Student: The target is Noggin from Takifugu rubripes: QPYYLLRPIPSDSLPIVELKEDPGPVFDPKERDLNETELKSVLGDFDSRFLSVLPPAEDGHAGNDELDDFDAQRWGGALPKEIRAVDFDAPQLGKKHKPSKKLKRRLQQWLWAYSFCPLAHAWTDLGSRFWPRFVRAGSCLSKRSCSVPEGMTCKPATSTHLTILRWRCVQRKVGLKCAWIPMQYPVITDCKCSCSG

The starting minibinder is: MSEEERRRVDRRNLLELLVVAVRLMKTIVPEPTVDEVHILAFDLITLLYTLGEGSEERRGRYARMADMLMEDPSYVEAIRRYLRED

Every structure here is computed, so each effect on binding is a prediction rather than a measurement.

The first mutant pairs N13Q with D43A. The binder's Asn13, in helix 1, rests on Noggin's Pro149. Its Asp43, in helix 2, forms a salt bridge with Noggin's Lys95 and touches Pro99 and Leu107. Do these swaps improve binding?

Tutor: No, predicted binding is worse. The mutant has no reliable placement on Noggin. Losing the salt bridge may contribute, but the two swaps cannot be judged separately.

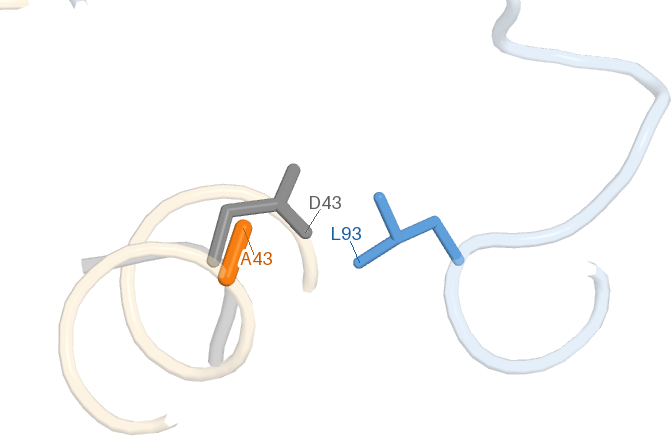
D43A near Noggin's Leu93, with the old binder overlaid on the new pose, the old side chain gray, the new one orange and the target blue. Here and below, any dashes link polar atoms that lie close in one sampled model; the discussion ignores those that don't recur across predictions.

Student: Suppose D43A comes with A63E, in helix 3, where alanine just grazes Noggin's Leu93. Does that strengthen the binder's hold?

Tutor: No, modelled binding gets weaker, again without a dependable pose. Both mutants share D43A, which makes it a suspect, though neither isolates it.

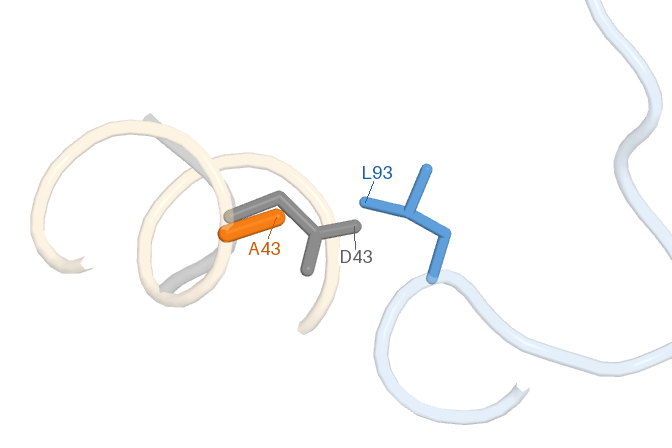
D43A near Noggin's Leu93, with the old binder overlaid on the new pose.

Student: The binder's Thr50, in helix 2, brushes Noggin's Val86, Asp87 and Asp89. Is T50R with A63E an improvement?

Tutor: No, a predicted regression. Both swaps put larger, charged groups at the edge of the interface, but the pose is too uncertain for contacts to explain the loss.

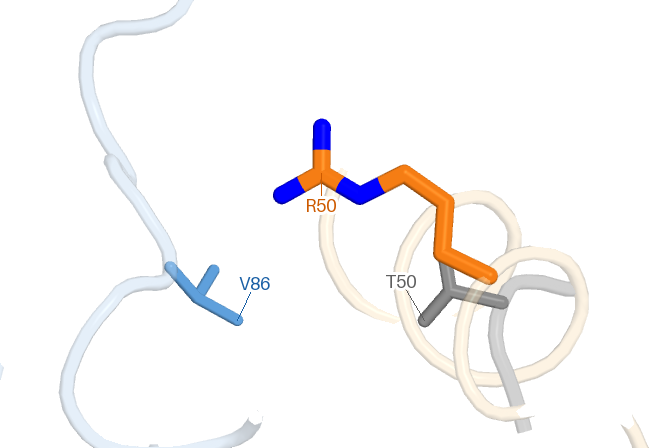
T50R near Noggin's Val86, with the old binder overlaid on the new pose.

Student: In helix 3, the binder's Arg61 scarcely reaches Noggin's Pro149. Which way does R61I shift affinity?

Tutor: Upward; predicted affinity rises sharply, and this mutant becomes the baseline. Ile61 settles against Pro149, whose nonpolar ring probably suits a compact hydrocarbon better than a long, charged chain. Elsewhere, the binder's Tyr49 and Leu51 gain contacts with Noggin's Gln92 and Ile83 respectively, and its Arg58 hydrogen-bonds to Noggin's Ser147.

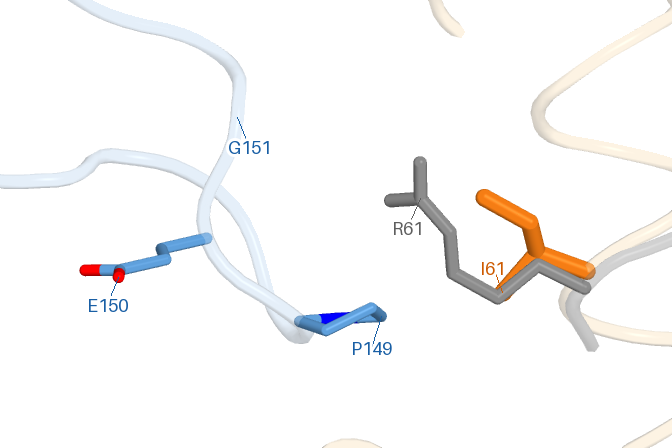
R61I beside Noggin's Pro149, Glu150 and Gly151.

Student: Next come L17V, E53W and R58L. Leu17 lies against Noggin's Val148, and the binder's loop residue Glu53 skims Noggin's Met152. Arg58 touches that methionine too, while bonding to Ser147 and the Pro149 backbone. Would binding be unaffected?

Tutor: Yes, essentially, in the prediction, so the baseline stays. Val17 keeps its contact, and Trp53 spreads across Noggin's Leu111, Ser147, Met152 and Cys193. Leu58 still meets Met152 but cannot make arginine's hydrogen bonds. The added packing may offset the lost bonds.

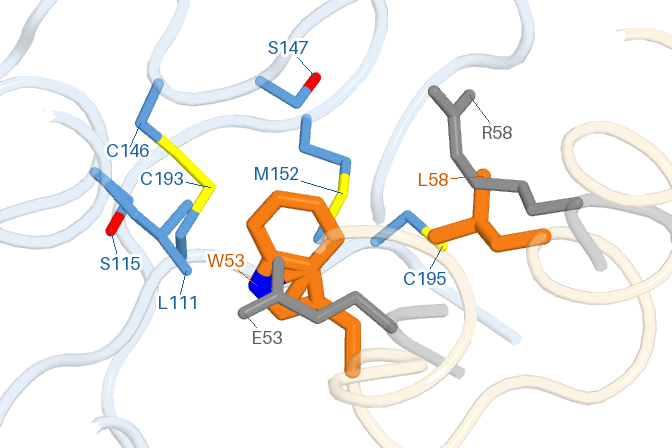
R58L and E53W among Noggin's Leu111, Ser147, Met152 and Cys193.

Student: What is the outcome of T46E, G54D and R58M? Thr46 leans on Noggin's Phe88, the binder's loop residue Gly54 lightly touches Noggin's Met152 and Cys195, and Arg58 has those same bonds.

Tutor: A large reduction in predicted binding, with no trustworthy pose. Burying new acids near nonpolar groups could be costly, as could losing glycine's flexibility, but no single swap can be blamed.

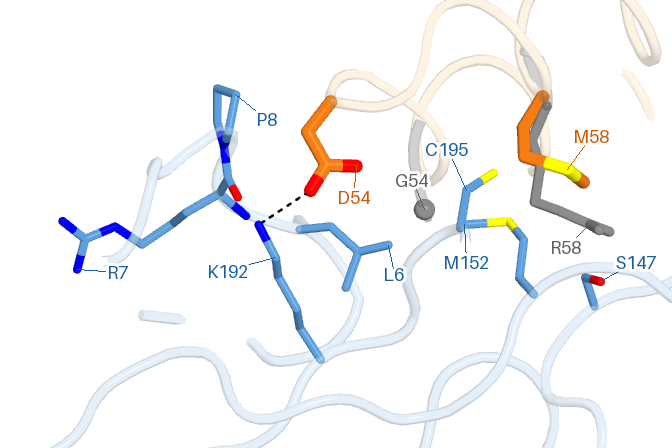
R58M and G54D near Noggin's Ser147, Met152, Lys192 and Cys195, with the old binder overlaid on the new pose.

Student: In this baseline, Asp43 sits against Noggin's Phe88 and Pro99. Does D43A alone improve binding?

Tutor: No, it makes predicted binding far worse, and the binder finds no convincing position. This baseline lacks the Lys95 salt bridge, so aspartate may instead help by seating helix 2 against that Noggin loop.

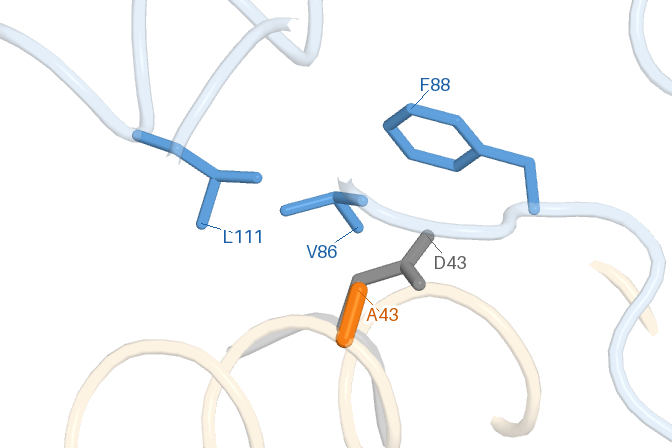
D43A near Noggin's Val86, Phe88 and Leu111, with the old binder overlaid on the new pose.

Student: Now D43A comes with H38R and T46Q, all in helix 2. His38 has no lasting contact, while Asp43 and Thr46 both meet Noggin's Phe88. Does this strengthen the hold?

Tutor: Yes, modelled binding strengthens, and all three swaps enter the baseline. The pose shifts: Ala43 touches Phe88, Arg38 grazes Noggin's Leu93, and Gln46 lies along Noggin's Val86 and Asp87, hydrogen-bonding to the latter's backbone. Glutamine's reach may supply an alternative anchor that makes alanine acceptable, although the gain belongs to the combination.

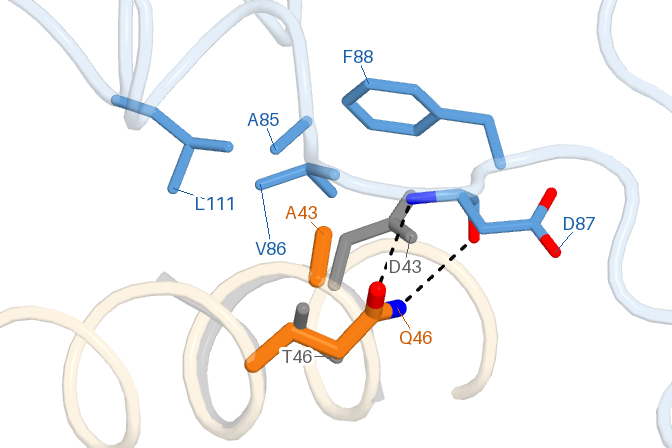
D43A and T46Q near Noggin's Val86, Asp87 and Phe88, with the old binder overlaid on the new pose.

Student: The binder's Leu24, in helix 1, presses on Noggin's Trp110. Is L24G an improvement?

Tutor: No; predicted binding is neither better nor worse, and leucine stays. Gly24 hardly reaches the ring. The binder's other contacts with this tryptophan may be enough.

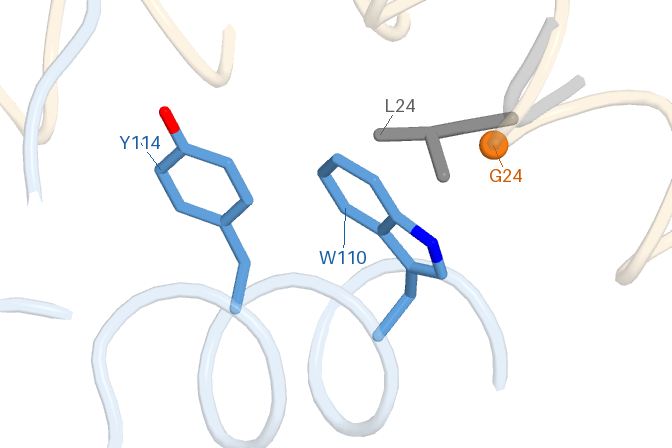
L24G beside Noggin's Trp110 and Tyr114.

Student: Which way do N13E, A43Q and R58Q move affinity? Asn13 meets Noggin's Pro149, and Ala43 its Phe88. Arg58 now bonds to the backbone of Noggin's Pro149 and Glu150 and lies over Gly151, Met152 and Cys195.

Tutor: Downward; expected affinity drops steeply, and no reliable pose emerges. Crowding at position 43 or the new charge at 13 could be responsible. Losing Arg58 may contribute, though an earlier mutant replaces it without a net cost.

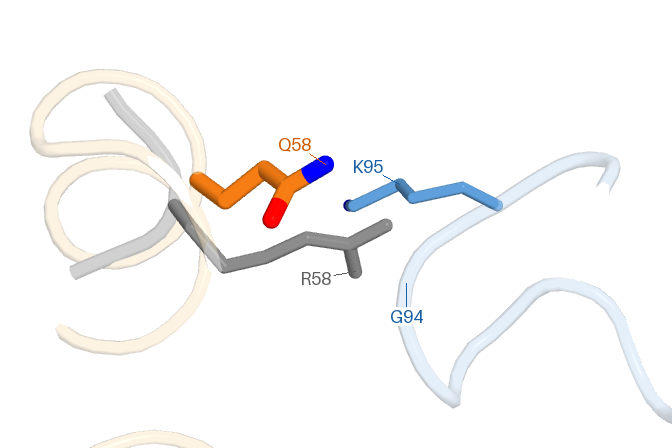
R58Q near Noggin's Gly94 and Lys95, with the old binder overlaid on the new pose.

Student: Would N13F and L24M, at the contacts with Noggin's Pro149 and Trp110, leave binding unaffected?

Tutor: Yes, computed binding is essentially unchanged, and neither is kept. Phe13 and Met24 retain the same partners, suggesting that both sites accept varied side chains.

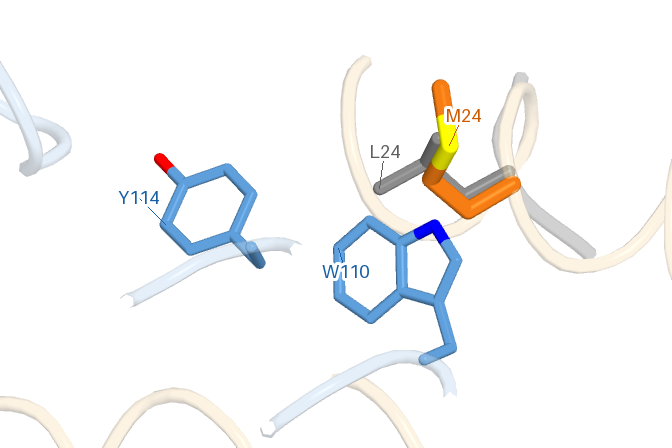
L24M beside Noggin's Trp110 and Tyr114.

Student: What comes of L24A with G52A? Leu24 touches Noggin's Trp110, while Gly52, at the end of binder helix 2, only skims Noggin's Met152 and Cys195.

Tutor: A predicted improvement, and both join the baseline. Ala24 still reaches Trp110, and Ala52 sets its methyl group against Met152. Alanine also favors a helix more than glycine does. The tolerance at position 24 points toward G52A as the cause, but that swap never appears alone.

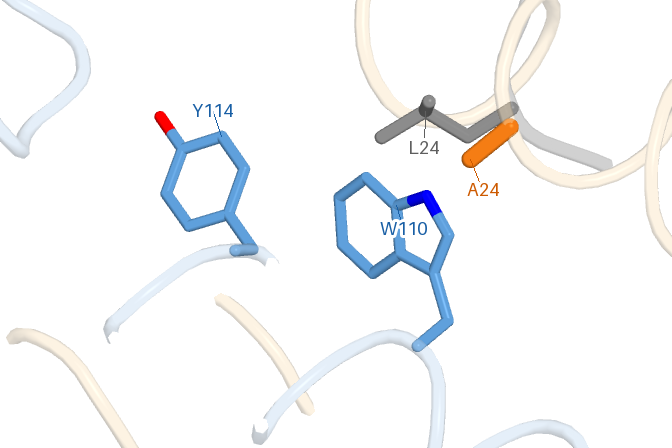
L24A beside Noggin's Trp110 and Tyr114.

Student: Does A24I, enlarging that alanine against Noggin's Trp110, improve binding?

Tutor: No, it is predicted to be roughly neutral, so alanine remains. Ile24 keeps the contact, while the binder's Val20 trades Noggin's Trp110 and Val148 for Tyr114. Extra bulk seems only to redistribute the packing.

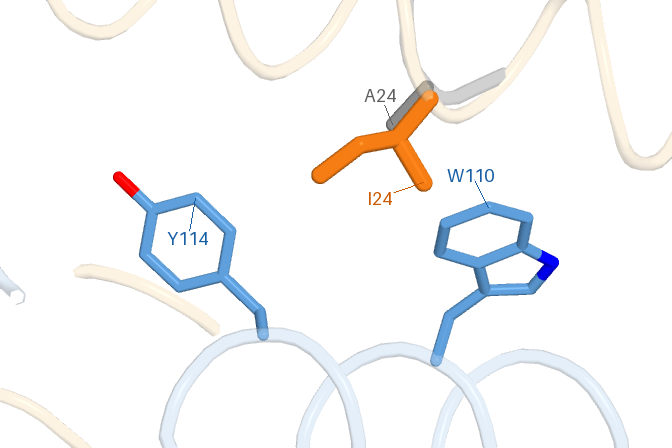
A24I beside Noggin's Trp110 and Tyr114.

Student: The binder's Asp35, in helix 2, hydrogen-bonds to Noggin's His97, and Met70, in helix 3, covers Noggin's Gln92 and Leu93. Do D35G and M70A strengthen the hold?

Tutor: No, modelled binding stays roughly where it is, and the baseline stands. Gly35 loses the bond, and Ala70 keeps only Gln92. New contacts may compensate, including a hydrogen bond from the binder's Arg38 to the Gln92 backbone.

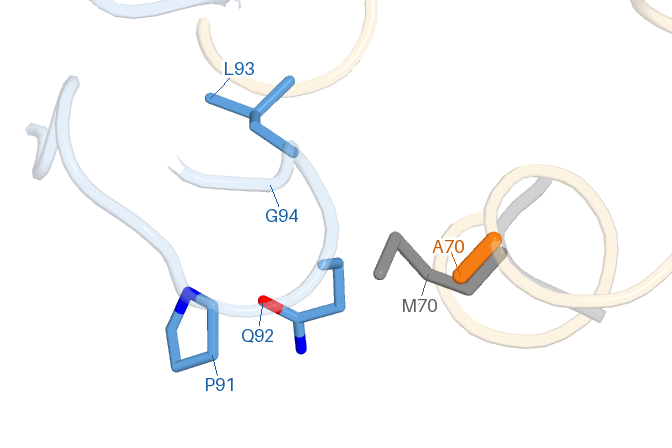
M70A beside Noggin's Pro91, Gln92, Leu93 and Gly94.

Student: Is M70A with V9E and I61M an improvement? Val9, in helix 1, has no regular partner, and Ile61 now only brushes Noggin's Pro149.

Tutor: No; expected binding is neither better nor worse, so none is carried forward. Glu9 makes no stable contact, Met61 rests on Pro149, and Ala70 again keeps Noggin's Gln92. Methionine plausibly fills the same nonpolar role as isoleucine.

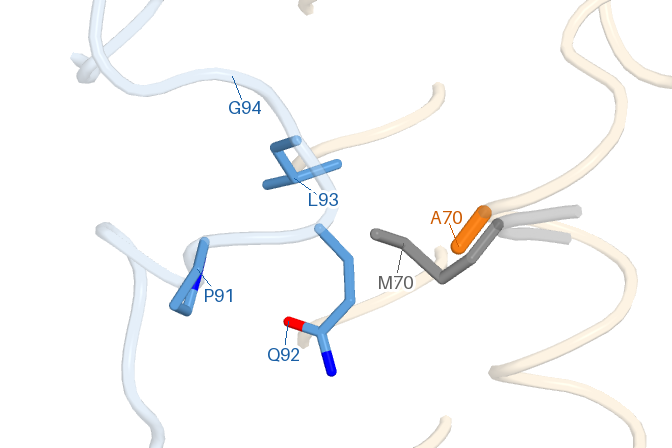
M70A with Noggin's loop from Pro91 to Gly94.

Student: Which design ranks highest overall?

Tutor: The one carrying L24A, H38R, D43A, T46Q, G52A and R61I. It has a confidently modelled interface and is predicted to bind far better than the start: MSEEERRRVDRRNLLELLVVAVRAMKTIVPEPTVDEVRILAFALIQLLYTLAEGSEERRGIYARMADMLMEDPSYVEAIRRYLRED

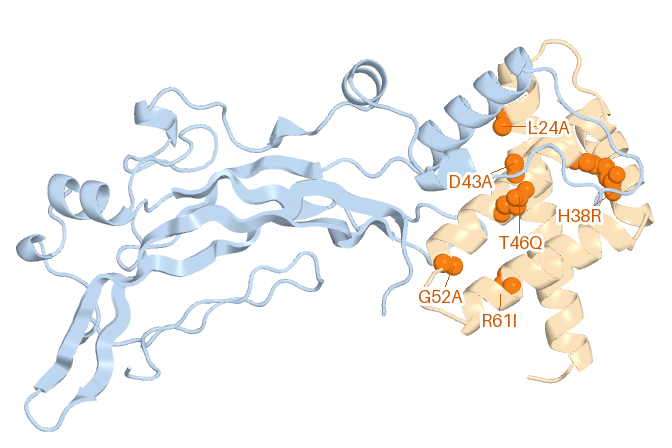
The final complex, with Noggin pale blue, the binder pale orange and side chains that differ from the start as orange spheres.

Student: What does Noggin want from a binder?

Tutor: The predictions favor nonpolar packing supported by hydrogen bonds to Noggin's backbone. Its loop around Val148 and Pro149 takes the binder's Leu17, Val20, Leu48, Tyr62 and Met65, and prefers isoleucine or methionine to arginine at binder position 61. Nearby, the binder's small Ala52 meets Noggin's Met152, while the long Arg58 donates hydrogen bonds to the loop.

Noggin's helical Leu107, Trp110 and Leu111 take hydrophobic partners, notably the binder's Ile28, Leu40 and Leu44. Along Noggin's stretch from Val86 to Leu93, the favored binder has aromatic Phe42, small Ala43 and hydrogen-bonding Gln46, accompanied by Arg38.

Bulk at binder position 24 brings no predicted gain, and positions 35 and 70 tolerate trimming. The predictions disfavor D43A without its helix 2 companions, as well as the combinations that put acids at 13, 46, 54 or 63, glutamine at 43, or arginine at 50.